# Mutating a minibinder against a DUF3052 protein

The target was a bacterial DUF3052 domain-containing protein.

Target sequence: MSDTLRDKLGIKAGMRLYWHDMPAAIKAELEDVDEVTTIVHDPELANFFHYFVTTKHQVQLLAEKFQHLKGPHQILWVSWPHNTAKIHSDITEQDLRDALLPIGLVDTKSCSISDTYSGLKFIWRKGV

Starting binder: QEEEEEEEEYDAEADLAFNRAFTLAFLKEAIDDMEANEAGRGEEYREYLEEYKKWYEELKAELQ

Modelled complex:
């Protein structure tokens, strides 16, 4: 039972965190993580990733890029707007699976990230 | 630098032990998440989950 966004996302001490297009309000909820983690600006240095996407094309670009970032113990969160959000989006949860499972990921957890965004957590399959 | 090269071999043994302990924690969380997410998924998903469980038990036995 966790009420904080940090705990929902599974952010642990020592992680190297990469944010892609993360909204300012969500960054504000996570501002205290830098006490025990490192926020990096080069995705090749990260082992924890959180991408925000609004279109299927962005999901395809994410899939193309992320397959080249494969490494041990990586966590990828992908967030997209809730159906009720005032943000235009053509993405469903299944669209994320359709793009990301083929490159070797498996989704492990789904949750609401905020009033505006849903999130889906991925990890690499063993041996991929 | 020569000191970095010499320390890399020594650090590699310590890094391996730390990586095994870290991997156990990673696998436990992944297994717990996948079990909670298992409903409605197919046989392939369960096979992935069982592979993580097997890996977890093997590493746990190696660290004891």
């Amino acid at each position: 039972m966790s009420d904080t966004l940090r705990d929902k996302l599974g952010i642990k001490a020592g992680m190297r965190l990469y944010w892609h297009d993360m909204p300012a309000a969500i960054k504000a909820e996570l501002e205290d993580v830098d006490e025990v983690t490192t926020i990096v600006h080069d995705p090749e240095l990260a082992n924890f990733f959180h991408y925000f996407v609004t279109t299927k094309h962005q999901v395809q670009l994410l899939a193309e890029k992320f397959q080249h970032l494969k490494g041990p113990h990586q966590i990828l969160w992908v967030s997209w707007p809730h159906n009720t959000a005032k943000i235009h989006s053509d993405i469903t949860e299944q669209d994320l699976r359709d793009a990301l499972l083929p490159i070797g990921l498996v989704d492990t957890k789904s949750c609401s990230i905020s009033d505006t965004y849903s999130g889906l957590k991925f990890i690499w399959r063993k041996g991929v | 630098q020569e000191e970095e090269e010499e320390e890399e071999e020594y650090d590699a043994e310590a890094d391996l032990a730390f990586n095994r302990a870290f991997t156990l924690a990673f696998l436990k969380e992944a297994i717990d998440d996948m079990e909670a997410n298992e409903a409605g998924r197919g046989e392939e998903y369960r096979e992935y989950l069982e592979e993580y469980k097997k890996w977890y038990e093997e590493l746990k036995a190696e660290l004891q």

Every structure here was computed, and every verdict on binding was a prediction rather than a measurement.

## Asp33 to Trp, Arg41 to Lys, Glu51 to Trp

Against the target, this candidate was predicted to perform far worse than the starting design, our first incumbent. No reliable pose emerged. Asp33 had formed a salt bridge with the target's Lys121, and Arg41 with its Asp107, while Glu51 had no steady partner. Tryptophan cannot replace a charge, though no mutation could be blamed individually.

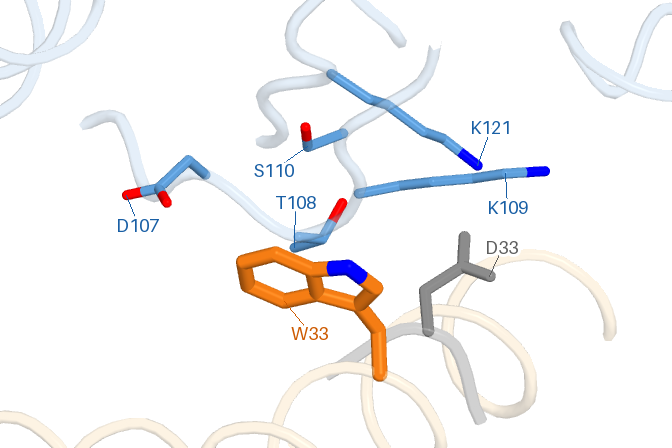
Asp33 to Trp near target Thr108, Lys109 and Lys121, with the old side chain gray, the new one orange and the target's residues blue. The close-ups each come from a single predicted structure, whose polar contacts are dashed; the description keeps to bonds found in a majority of the models.

## Phe26 to Leu, Tyr45 to His, Trp55 to Asn

These mutations strongly disfavored predicted binding, leaving the placement uncertain. Phe26 had rested against the target's His73, Ile75 and Ile123, Tyr45 against its Val106, and Trp55 against its Lys126. Shrinking these aromatics together probably removed too much packing surface.

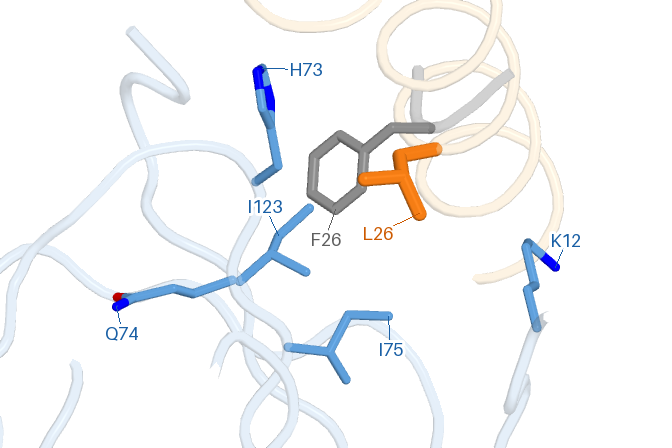
Phe26 to Leu near target His73, Ile75 and Ile123.

## Ala12 to Tyr, Phe22 to Tyr, Tyr48 to Asp

This candidate signaled a possible affinity gain in the prediction and became the incumbent. In the second helix, position 48 traded a hydrogen bond to the target's Arg125 for a salt bridge, giving up packing on target Val106. Tyr22 stayed against target His73, and Tyr12 found no steady partner. The charge pairing plausibly helped, but was never isolated.

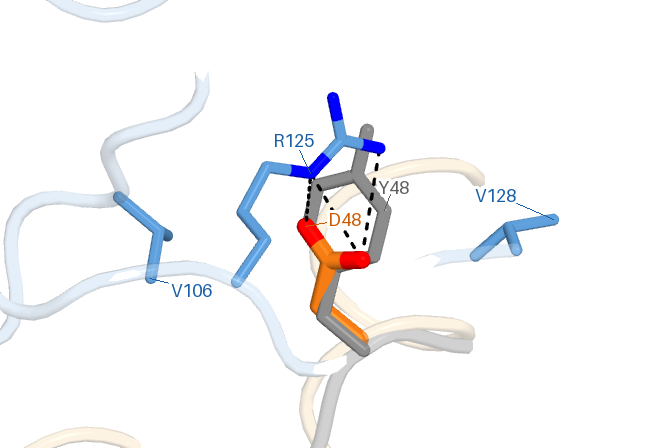
Tyr48 to Asp near target Val106 and Arg125.

## Asp15 to Ser, Ala17 to Leu, Phe26 to Glu

There was reason to expect stronger binding from these mutations, and they too were carried forward. In the first helix, Glu26 abandoned phenylalanine's contacts with the target's isoleucines but hydrogen-bonded to its His73, as the binder's Thr23 stopped doing so. The pose shifted, letting the binder's Arg20 reach the target's Trp124 and the backbone of its Gln67 and Leu69. Positions 15 and 17 remained without steady contacts, so the credit was hard to assign.

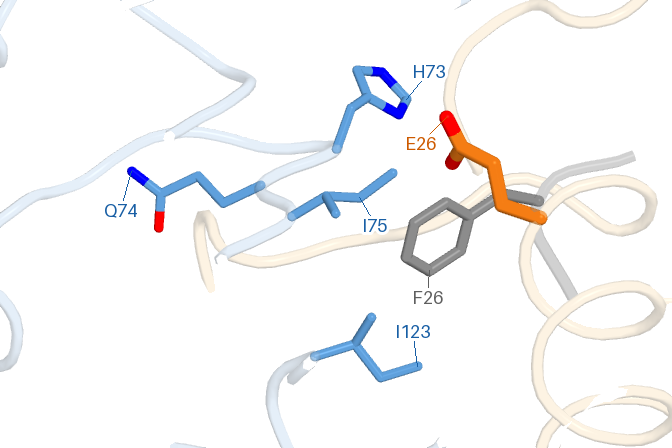
Phe26 to Glu near target His73, Ile75 and Ile123.

## Glu26 to His

With Glu26 changed to His, predicted affinity fell sharply, and no dependable pose remained. Glutamate had hydrogen-bonded to the target's His73. Histidine can also hydrogen-bond, so the shifted interface may have needed glutamate's reach or charge.

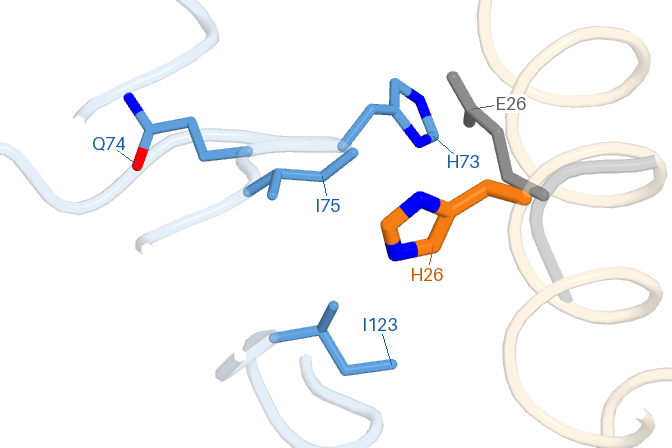
Glu26 to His near target His73, Gln74 and Ile75.

## Ala21 to Tyr

This mutation yielded a binder modelled to grip far less firmly than the incumbent. The loop residue kept its backbone hydrogen bond to the target's His73, and the new ring lay against target Lys70 and Trp124. But the pose moved: the binder's Arg20 lost target Gln67 and Trp124, and its Tyr22 lost target Gln74. The added bulk apparently displaced useful neighbors.

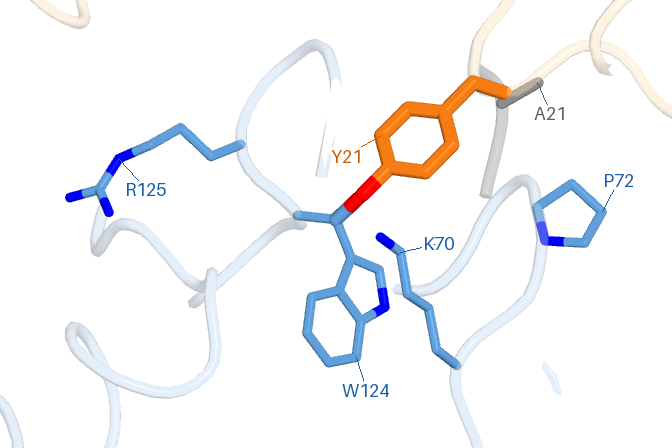
Ala21 to Tyr near target Lys70, Pro72 and Trp124.

## Glu29 to Val

The Val29 form performed far worse than the incumbent in the prediction, with no trustworthy placement. From the first helix, Glu29 had formed salt bridges to the target's Lys12 and Lys121. Short, uncharged valine could satisfy neither, which likely explained the loss.

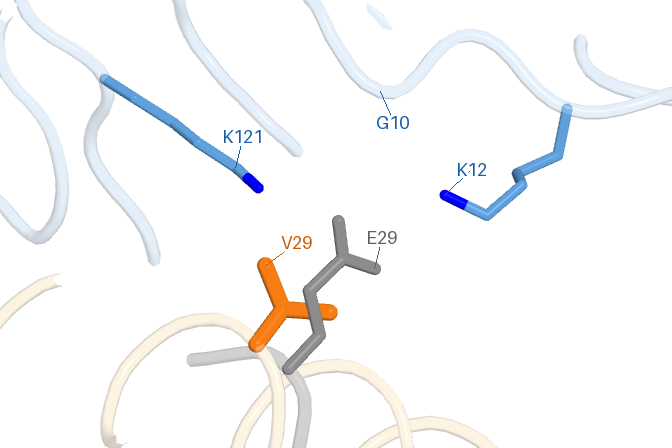
Glu29 to Val, overlaid on the earlier pose, near target Lys12 and Lys121.

## Glu26 to Gln

Glutamine here heavily disfavored computed binding, and the pose became uncertain. It preserved glutamate's length and could in principle still hydrogen-bond to the target's His73. Taken with the histidine result, this suggested that negative charge mattered in the incumbent's pose.

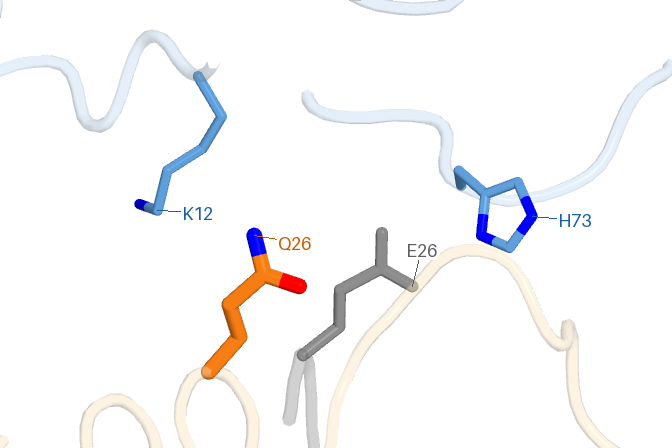
Glu26 to Gln, overlaid on the earlier pose, near target Lys12 and His73.

## Tyr10 to Arg, Phe18 to Arg, Glu26 to Arg

The prediction flagged a large possible affinity loss and offered no credible pose. Of these positions, only Glu26 had steadily touched the target, at its His73. Reversing that charge fitted the earlier losses, although the other arginines might also have been unwelcome near a lysine-rich surface.

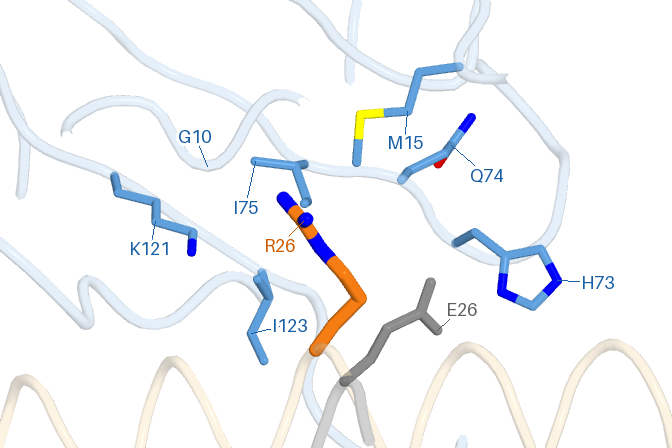
Glu26 to Arg, overlaid on the earlier pose, near target His73, Ile75 and Lys121.

## Arg20 to Phe, Arg41 to His, Trp55 to Asn

We had reason to expect much weaker binding from this candidate. Arg20 had hydrogen-bonded to the target backbone at Gln67, Leu69 and Val128, whereas phenylalanine made no lasting contact. His41 only grazed target Asp107, losing the salt bridge, and Asn55 kept target Lys126 but not Arg125. The damage was probably shared.

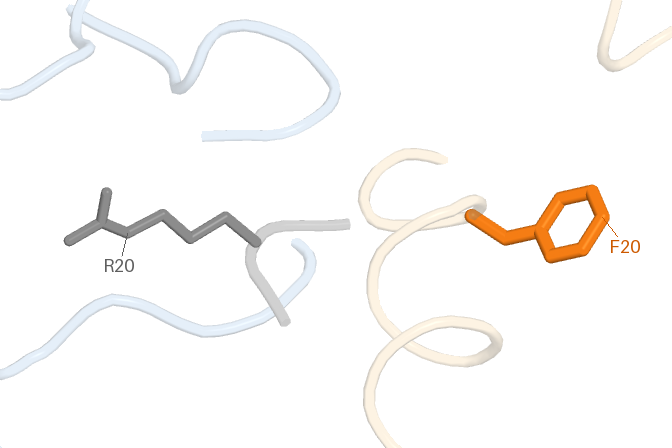
Arg20 to Phe, with the old binder overlaid on the new pose and no target residue close enough to draw.

## Asn19 to Ile, Arg20 to Val, Tyr45 to Thr

With these mutations, computed affinity dropped steeply, and the binder could not be placed reliably. Asn19 had paired backbones with the target's Gly71. Val20 lacked arginine's side-chain hydrogen-bond donors, and Thr45 lacked the reach with which tyrosine had bonded to the backbone of target Asp107. Any of the changes could have contributed.

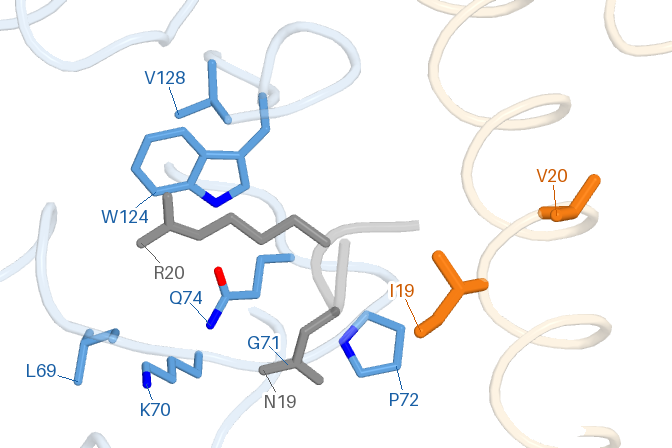
Arg20 to Val and Asn19 to Ile, overlaid on the earlier pose, near target Leu69, Gly71 and Trp124.

## Met34 to Phe, Asp48 to Val, Glu58 to Tyr

This combination gave a far looser predicted grip, with no convincing pose. Asp48 and Glu58 had formed salt bridges with the target's Arg125 and Lys126, respectively, and both charges were gone. Rigid phenylalanine may also have fitted poorly where flexible Met34 had met target Val106 and Thr108.

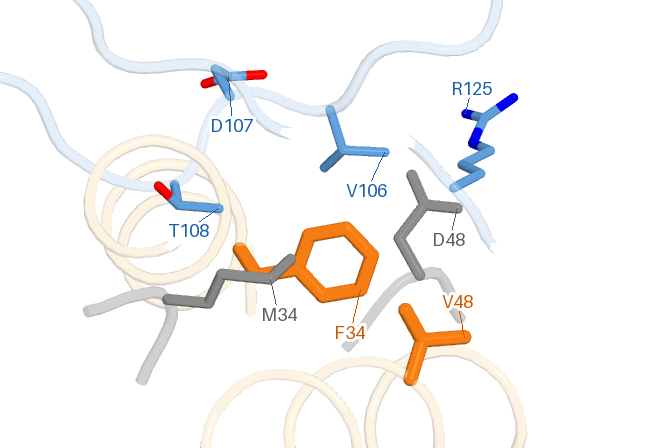
Asp48 to Val and Met34 to Phe, overlaid on the earlier pose, near target Val106, Thr108 and Arg125.

## Arg41 to Gln

The Gln41 form was predicted to fare far worse than the incumbent, and its placement was unresolved. From the loop between the helices, Arg41 had paired with the target's Asp107, despite lying beside the target's like-charged Arg97. Glutamine removed both attraction and repulsion, so the salt bridge seemed to outweigh the awkward neighbor.

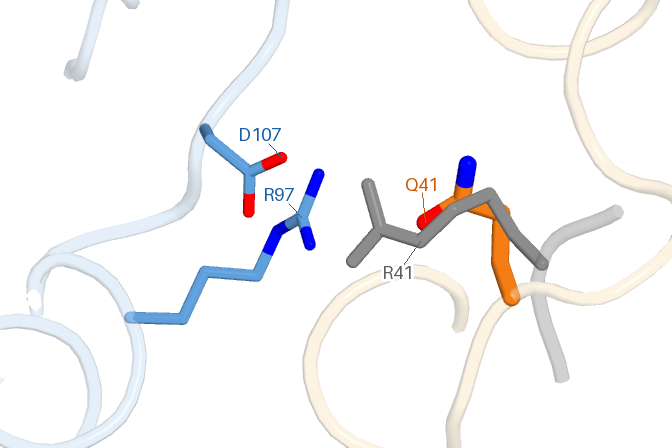
Arg41 to Gln, overlaid on the earlier pose, near target Arg97 and Asp107.

## Glu29 to Lys, Asp33 to Gln, Arg41 to Ala

Together, these mutations greatly disfavored modelled binding and left no dependable pose. They removed the charge partners of the target's Lys12, Lys121 and Asp107, and Lys29 presumably added repulsion. This agreed with the single mutations at positions 29 and 41, without isolating Asp33.

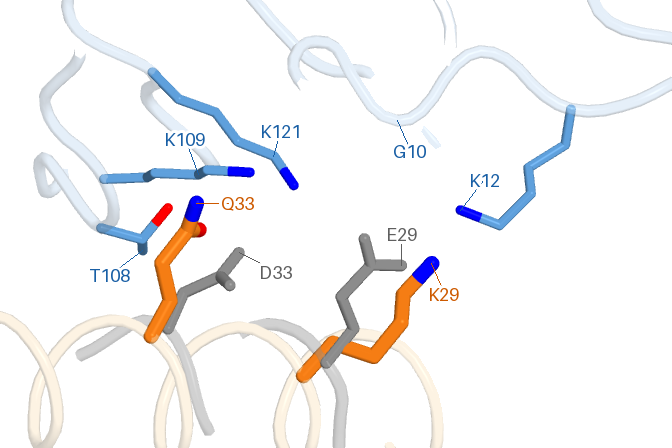
Asp33 to Gln and Glu29 to Lys, overlaid on the earlier pose, near target Lys12, Lys109 and Lys121.

## Asn19 to Ser, Arg20 to Pro, Trp55 to Ala

The prediction pointed to little change in affinity, so the incumbent stayed. The pose shifted, leaving Ser19 only brushing the target and Ala55 against its Lys126. Pro20 nestled against target Lys70, Gly71 and Trp124, while the binder's backbone gained hydrogen bonds to target Lys70 and Lys126. This rearrangement apparently compensated for losing both arginine and tryptophan.

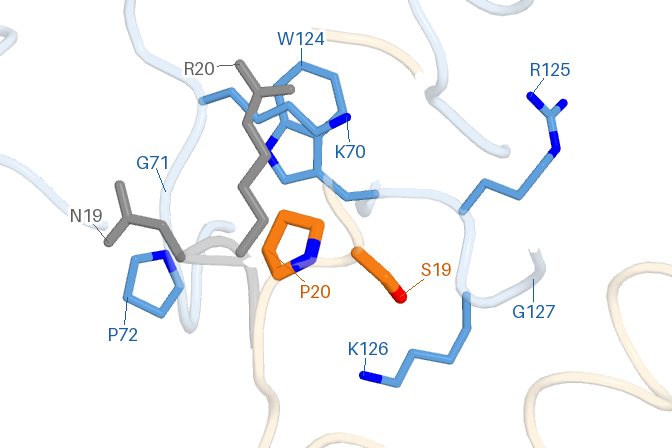
Arg20 to Pro and Asn19 to Ser near target Lys70, Gly71, Trp124 and Lys126.

## Glu2 to Arg

There was reason to expect that this mutation strengthened binding, and it was kept. Neither side chain touched the target steadily. Elsewhere, the binder's Asn19 gained packing on target Lys70 and a hydrogen bond to the backbone of target Gly71, while its Arg20 approached that like-charged lysine. The contacts did not explain how position 2 acted.

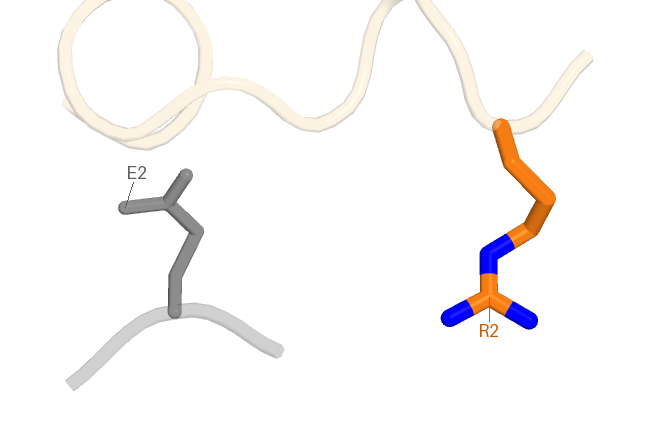
Glu2 to Arg, with the old binder overlaid on the new pose and no target residue close enough to draw.

## What the predictions favored

That candidate was the best overall, with a confidently modelled interface and far better predicted binding than the start. It carried Arg2, Tyr12, Ser15, Leu17, Tyr22, Glu26 and Asp48.

Final binder: QREEEEEEEYDYEASLLFNRAYTLAELKEAIDDMEANEAGRGEEYREDLEEYKKWYEELKAELQ

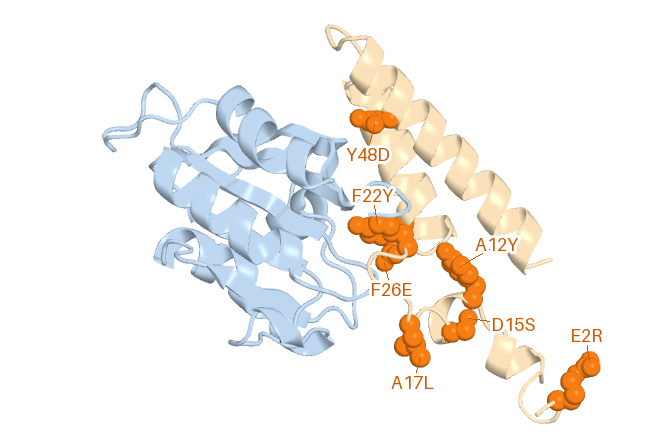
The final complex, with the target pale blue, the binder pale orange and the side chains that differ from the start as orange spheres.

The predictions favored complementary charges above all. Single mutations supported Glu26 at the target's His73, Glu29 at its Lys12 and Lys121, and Arg41 at its Asp107. Acids at binder positions 33, 48 and 58 met target Lys121, Arg125 and Lys126, though these were only tested in combinations.

Along the target's loop around His73, the favored arrangement had a small residue at binder position 21 and Arg20 donating hydrogen bonds to the target backbone, with proline tolerated at 20 in one rearranged combination. The binder's Tyr22 and Tyr52 packed on target Ile123 and hydrogen-bonded to the backbone of target Trp124, while its Met34, Tyr45 and Trp55 supplied further packing.

The changes to avoid, by these predictions, were removing or reversing the charges at 26, 29 and 41 in this pose, crowding position 21, and shrinking the interface aromatics together.